# Substitutions in a minibinder against a Pedobacter protein

The target was an RNA polymerase alpha subunit C-terminal domain-containing protein from Pedobacter.

Target sequence: MKKDFPEELMHLPLETLKLSPKLKAVAEMHGFFSLADIARLDTQELEKRMGFSLHLIYEYVNFMEENGLGKYVDPA

Starting minibinder (94 residues): SLKNFSEEDKKIISLLKQVAKIESGKGPKNGSFYKKSYEKSEPIFDEIIELANSFENVSPEVKEVVDALEKALEGDGVASGMDIFLEEFKKLVN

Predicted complex (target, then binder):
């Protein structure tokens, strides 16, 4: 079952978001269309399994927090 | 061991050790951890790169570990570069 993310921003194409080209390229490499796709993985999986560098994880976490979506980053 | 390294090498190794300590930190590796660890490490990354570029005679062993750190920071979208860096640093200092 997919997590339910009611916020529209979670489902927008990543290419429409104010994210770095590198983050978009790495996400596209893994078939991540939207933030919802990324958020199904915890940040450790993003680093260890998806090859997200530290600064890409930093960018992702900051973007989520700045948009009120921090609750979806590594939820309890 | 560190006995075979120049003073320039030792300076870079000391900074690499600080990064390795921060990135080996205990506790859950969640978004808060990654944010805090990057904020602490990022200025140290910059200093390592600056010294590695400015020093004339950085030994091949030290440069190899700096290169591993640079790859970890850049990311390739495939594997964890930070784990590779930590293993290379461990080999450098024994």

All structures and binding outcomes described here were computational predictions, not experimental measurements.

## 1. Ala79 to Thr

With binder Ala79 changed to Thr, the candidate was predicted to bind about as strongly as the starting design, which remained the reference. Both side chains at this loop position only grazed target Glu47 and Gly51.

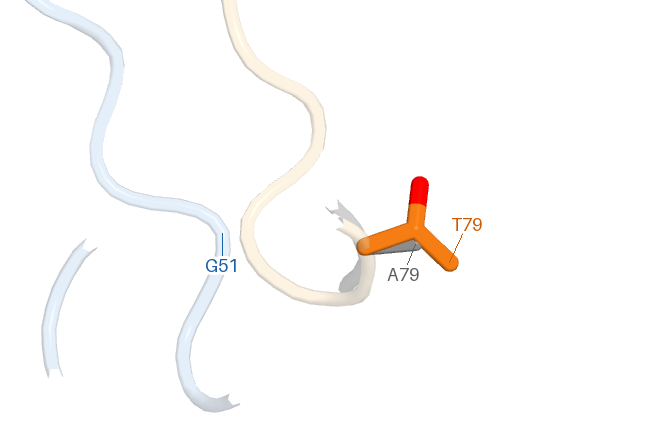
Ala79 to Thr near target Gly51, with the old side chain gray, the new one orange and the target blue. Each close-up shows one of several predicted models, with close polar atoms joined by dashes; a bond that most other predictions lack is treated as absent in the text.

## 2. Leu16 to Met

The Leu16 to Met candidate won on predicted affinity and became the reference. Neither residue at this helix 1 position steadily contacted the target, suggesting an indirect effect. Elsewhere, binder Phe45 came to rest against target Leu54, while binder Leu73 lost its backbone hydrogen bond to target Ser53.

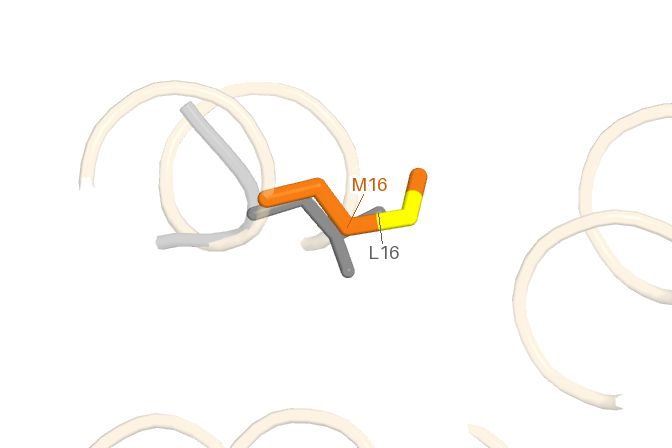
Leu16 to Met, with no target residue close enough to draw.

## 3. Asp83 to Tyr

For Asp83 to Tyr, predicted binding strength fell sharply. The helix 4 aspartate had lain against target Lys48 and formed a salt bridge with it, which neutral tyrosine cannot do. The candidate could not be placed reliably on the target, so its contacts remained uncertain.

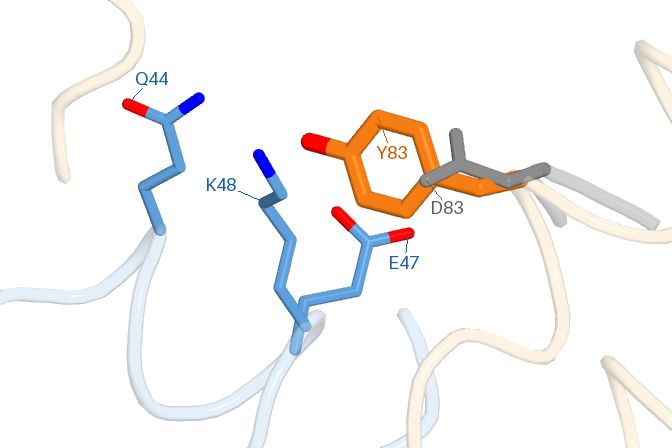
Asp83 to Tyr beside target Gln44, Glu47 and Lys48.

## 4. Phe5 to Gln and Glu74 to Ser

Introduced into the reference together, Phe5 to Gln and Glu74 to Ser impaired predicted binding. Loop position 5 had no steady target contact in either form. In helix 3, Glu74 had only brushed target Lys22 and Ser53, whereas Ser74 made a backbone hydrogen bond to Lys22. These contacts did not explain the decline.

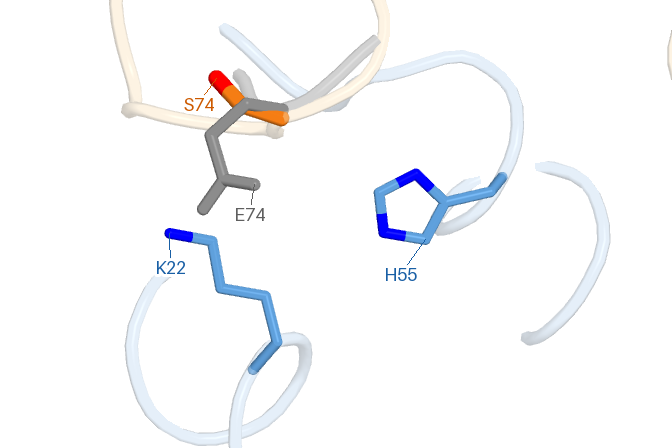
Glu74 to Ser beside target Lys22 and His55.

## 5. Phe5 to Gln

Predicted binding under Phe5 to Gln alone was also impaired, so this substitution could account for the previous result. The position again lacked steady target contact. Replacing an aromatic ring with a polar amide may have loosened the binder's own packing.

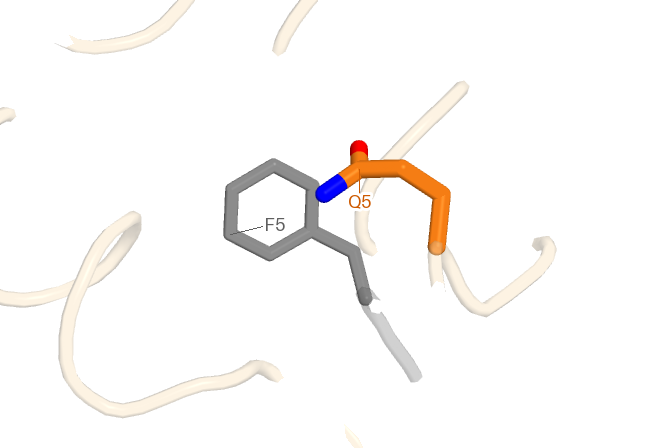
Phe5 to Gln, with no target residue within drawing range.

## 6. Phe45 to Tyr

Phe45 to Tyr was expected to leave the binder far less able to bind. The helix 2 phenylalanine had rested against target Leu54, which tyrosine scarcely reached, although binder Leu73 regained its backbone hydrogen bond to target Ser53. The added hydroxyl was probably ill suited to these nonpolar surroundings.

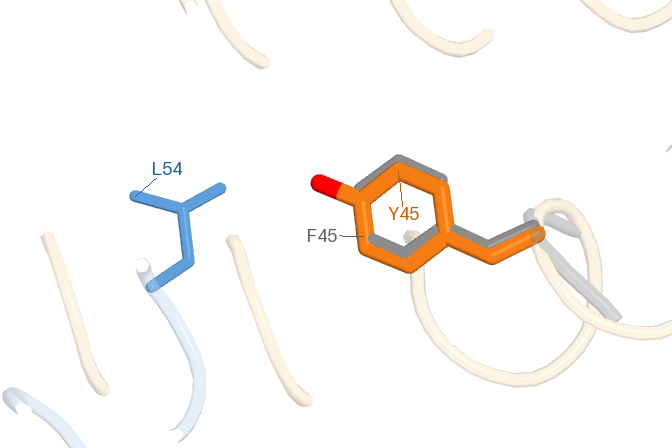
Phe45 to Tyr beside target Leu54.

## 7. Lys17 to Glu and Glu23 to Trp

The candidate combining Lys17 to Glu and Glu23 to Trp was predicted to bind far more strongly and became the reference. Both positions lay in helix 1. Position 17 had no steady target contact before or after, but Trp23 settled against target Leu54, which Glu23 had only skimmed in the previous reference. A large indole suits a leucine surface better than a carboxylate does, though neither substitution was tested alone.

Helix 3 also engaged more closely. Binder Ala72 and Leu73 formed backbone-to-backbone hydrogen bonds with target Leu54 and His55, respectively, and Leu73 also leaned on Leu54. Binder Lys29 no longer sat near the like-charged target Lys48. Binder Phe45 lost contact with Leu54, and binder Gly77 lost its backbone hydrogen bond to target His30.

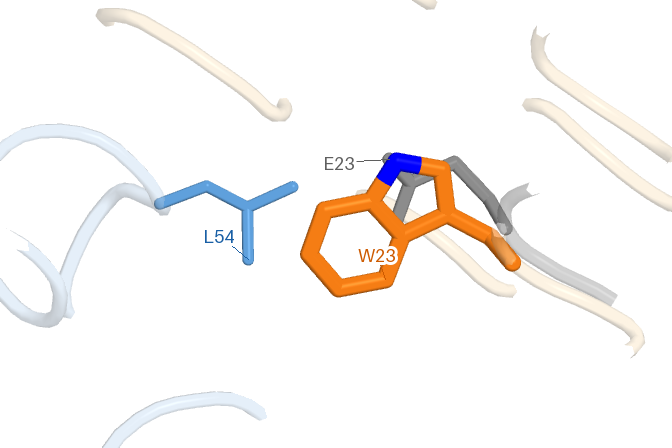
Glu23 to Trp beside target Leu54.

## 8. Asp76 to Tyr

Asp76 to Tyr roughly tied on predicted affinity and was not retained. The loop aspartate's salt bridge with target Lys22 gave way to a glancing contact with target Gly51, and binder Leu73 lost its side-chain contact with target Leu54. That salt bridge therefore appeared dispensable.

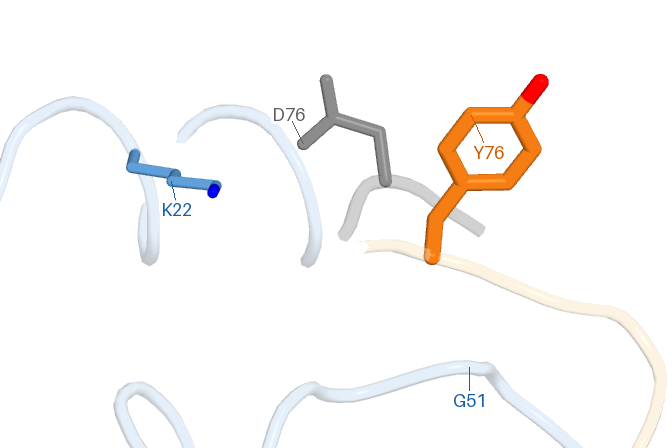
Asp76 to Tyr near target Lys22 and Gly51.

## 9. Ala72 to Tyr

For Ala72 to Tyr, computed binding strength dropped steeply. The tyrosine, in helix 3, lay against target Glu47 and Leu54 and hydrogen-bonded to Glu47. However, the backbone pairing of binder positions 72 and 73 with target Leu54 and His55 was lost, although Leu73 still made another backbone hydrogen bond to His55. The bulky ring probably disturbed the close approach of the main chains.

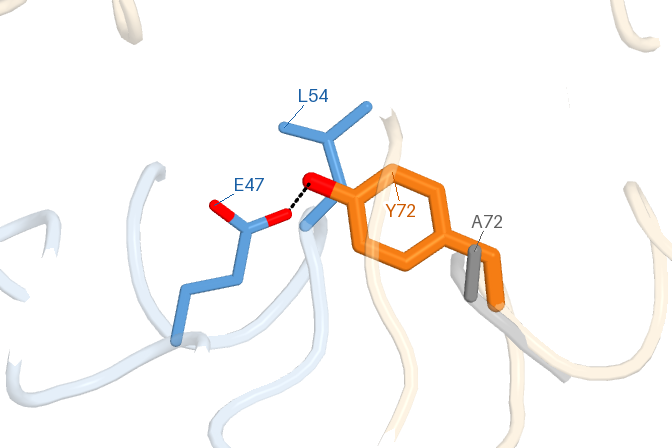
Ala72 to Tyr beside target Glu47 and Leu54.

## 10. Met82 to Glu and Asp83 to Glu

Together, Met82 to Glu and Asp83 to Glu in helix 4 severely impaired predicted binding. Glu83 kept the salt bridge with target Lys48. Met82 had covered target Leu54 and made a backbone hydrogen bond to target Glu47, whereas Glu82 lost both interactions and pressed against the like-charged Glu47. Binder Ala72 also lost its backbone pairing with Leu54. Charge repulsion was a plausible cause, but was not isolated.

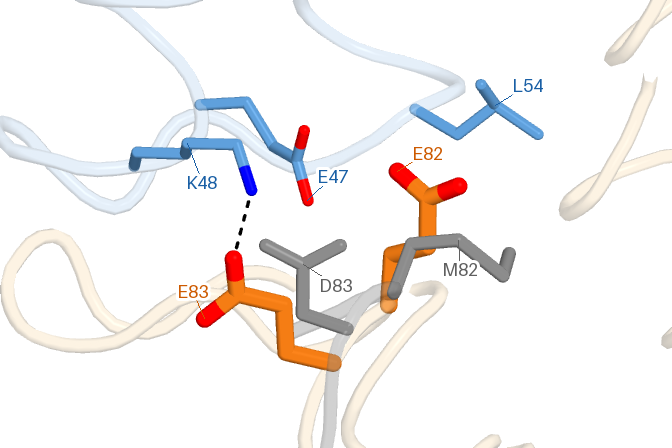
Met82 to Glu and Asp83 to Glu beside target Glu47, Lys48 and Leu54.

## 11. Glu74 to Gln and Asp83 to Ile

Modelled binding under Glu74 to Gln and Asp83 to Ile was greatly impaired. Gln74 lost the backbone hydrogen bond that Glu74 now made to target Lys22. Ile83 lost the salt bridge with target Lys48 and only grazed target Gln44 and Glu47. The binder seemed to shift, with Trp23 leaving target Leu54 and Tyr34 reaching target Val61. The result was consistent with a need for negative charge at position 83, though either substitution could have contributed.

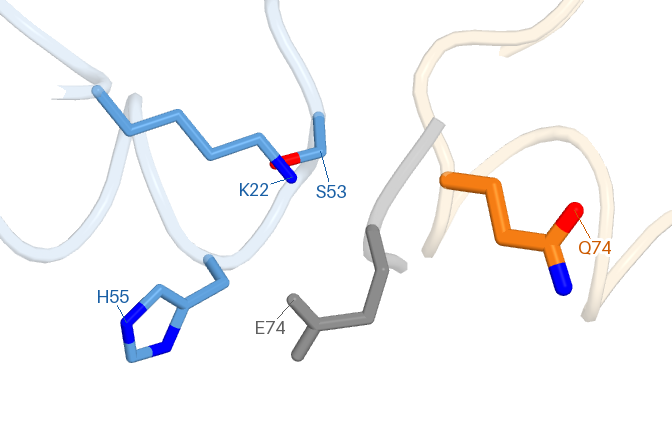
Glu74 to Gln near target Lys22, Ser53 and His55.

## 12. Asn30 to Gln and Ala79 to Gly

Asn30 to Gln and Ala79 to Gly, both in loops, were expected to leave the binder much less able to bind. The longer Gln30 largely lost the contact with target Asp74, and Gly79 gave up the contact Ala79 now made with target Arg49. Binder Lys29 and Gly31 also disengaged from target Gln44 and Thr43, respectively. Poorer fit at position 30, added flexibility at 79, or both may have been responsible.

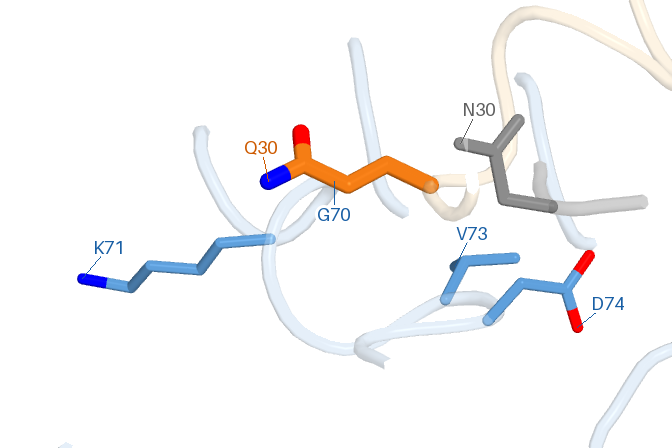
Asn30 to Gln near target Val73 and Asp74, with the old binder laid onto the new pose.

## 13. Tyr34 to Arg and Glu74 to Leu

The candidate carrying Tyr34 to Arg and Glu74 to Leu was predicted to bind far less strongly than the reference. Tyr34, in helix 2, had spanned target Thr43, Gln44, Glu47, Leu54 and Ile57 and hydrogen-bonded to Glu47. Arg34 formed a salt bridge with Glu47 and a hydrogen bond to Thr43, but left the nonpolar Leu54 and Ile57. Leu74 lost the backbone hydrogen bond to target Lys22.

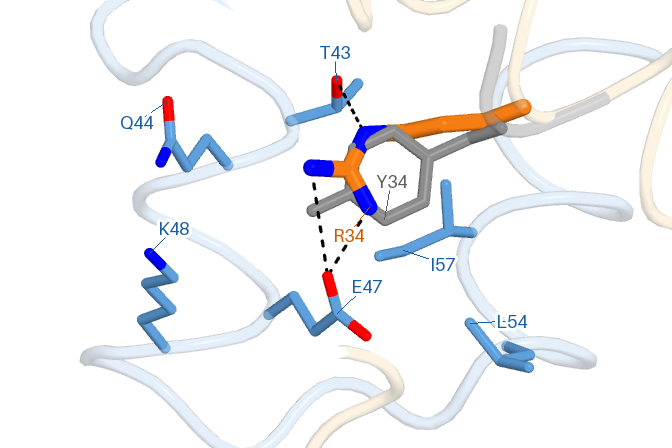
Tyr34 to Arg among target Thr43, Glu47, Leu54 and Ile57.

## 14. Lys21 to Glu and Ala72 to Val

Against the reference, Lys21 to Glu with Ala72 to Val lost on predicted affinity. Position 21, in helix 1, had no steady target contact in either form. Val72 kept the backbone pairing with target Leu54 and added side-chain contact, as did binder Phe45, but binder Leu73 lost its pairing with target His55. As with tyrosine, crowding at position 72 was plausible, although Glu21 may have contributed.

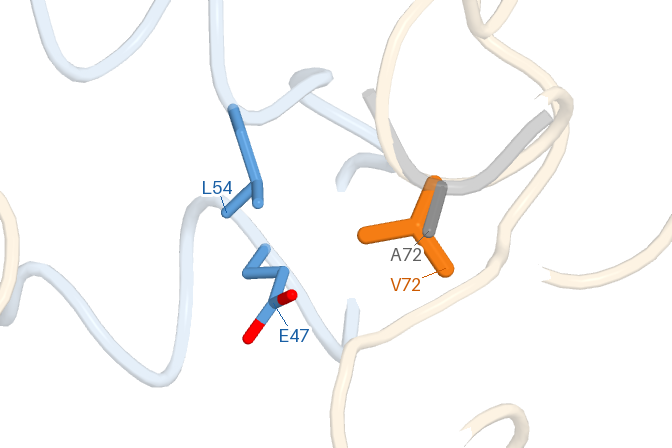
Ala72 to Val beside target Glu47 and Leu54.

## 15. Lys35 to Met and Glu39 to Thr

For Lys35 to Met with Glu39 to Thr, both in helix 2, predicted binding strength shrank markedly. Met35 still lay against target Tyr58 and Val61, but lacked the lysine's hydrogen bond to target Asn62 and salt bridge with target Glu65. The shorter Thr39 lost the glutamate's hydrogen bond to Tyr58 and most of its contact with that residue. Either loss could have mattered.

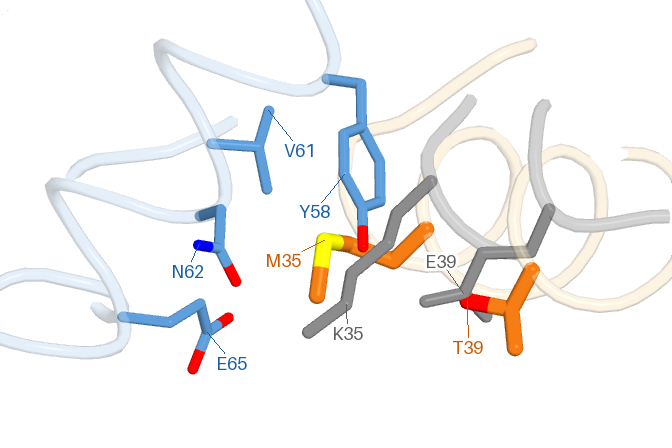
Lys35 to Met and Glu39 to Thr beside target Tyr58, Val61, Asn62 and Glu65.

## 16. Tyr34 to Arg

On its own, Tyr34 to Arg impaired predicted binding. The salt bridge with target Glu47 formed again, but apparently did not compensate for the ring's broad coverage, including target Leu54 and Ile57. Binder Lys29 and Gly31 also lost their hold on target Gln44 and Thr43. The decline was smaller than in candidate 13, suggesting that Leu74 had carried an additional cost.

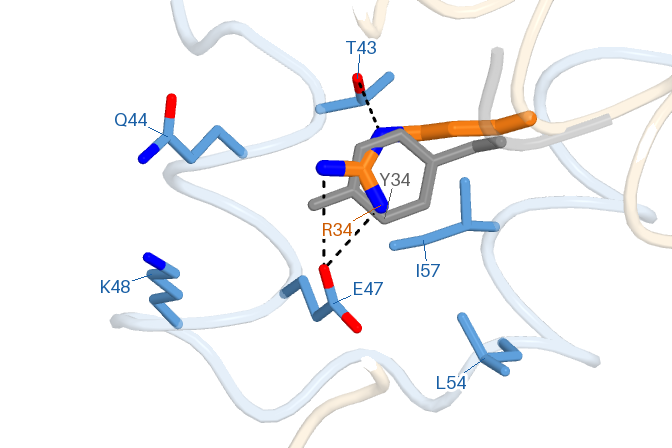
Tyr34 to Arg alone, among target Thr43, Gln44, Glu47, Leu54 and Ile57.

## 17. Met82 to His

Predicted binding under Met82 to His was strongly impaired. Histidine still touched target Leu54 but, like Glu82, lost the backbone hydrogen bond to target Glu47. Hydrogen bonds from binder Tyr34, Glu39 and Ala72 to target Glu47, Tyr58 and Leu54, respectively, also disappeared, while binder Gly75 and Gly77 gained backbone bonds. Flexible, nonpolar methionine probably seated the binder better than either polar replacement.

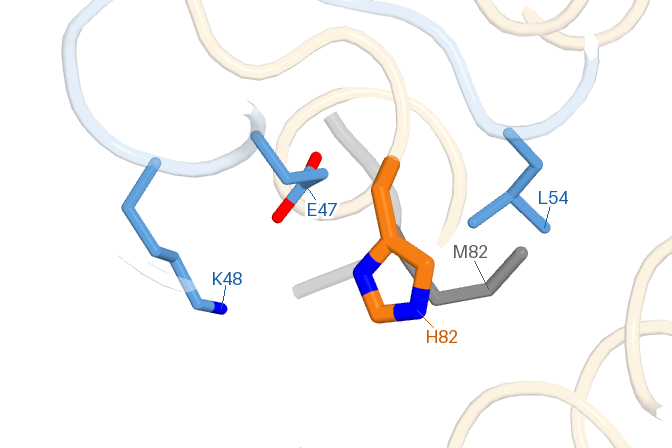
Met82 to His beside target Glu47, Lys48 and Leu54.

## 18. Glu39 to Val

Glu39 to Val was expected to leave the binder about as able to bind, and the reference was kept. Valine stayed against target Tyr58 without the hydrogen bond, which thus seemed unnecessary. This pointed toward Met35 as the costlier substitution in candidate 15, although Thr39 was never tested alone.

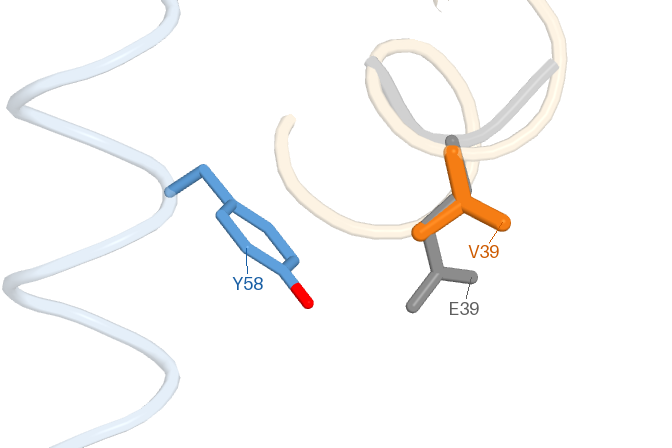
Glu39 to Val beside target Tyr58.

## Final design and target preferences

The best design overall was candidate 7, carrying Leu16 to Met, Lys17 to Glu and Glu23 to Trp. It had a confidently modelled interface and was predicted to bind far more strongly than the starting design.

Final sequence: SLKNFSEEDKKIISLMEQVAKIWSGKGPKNGSFYKKSYEKSEPIFDEIIELANSFENVSPEVKEVVDALEKALEGDGVASGMDIFLEEFKKLVN

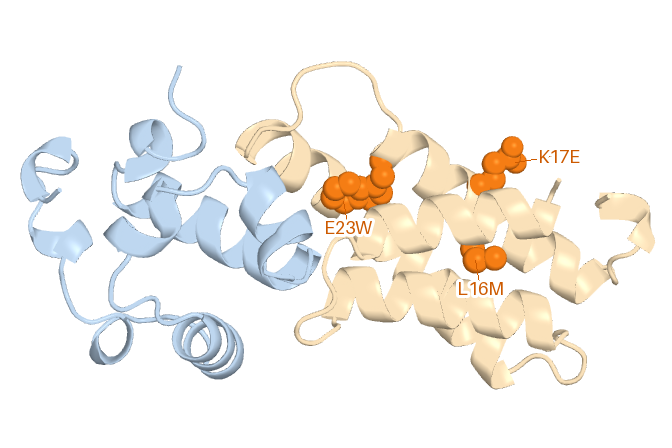
The final complex, with the target pale blue, the binder pale orange and side chains differing from the start as orange spheres.

The predictions favored surrounding target Leu54 with aromatic and nonpolar side chains, supplied by binder Trp23, Tyr34, Tyr38, Leu73 and Met82. A small residue at binder position 72 appeared to permit backbone pairing with target Leu54 and His55. Around this center, they favored an acidic residue at binder position 83 facing target Lys48 and, less certainly, lysine at position 35 facing target Asn62 and Glu65. Binder positions 39, 76 and 79 tolerated valine, tyrosine and threonine, respectively.

The predictions disfavored bulk at binder position 72, polar replacements for Met82, arginine in place of Tyr34, and uncharged residues at 83. They also favored keeping binder Phe5 and Phe45, although neither steadily contacted the target in the final design.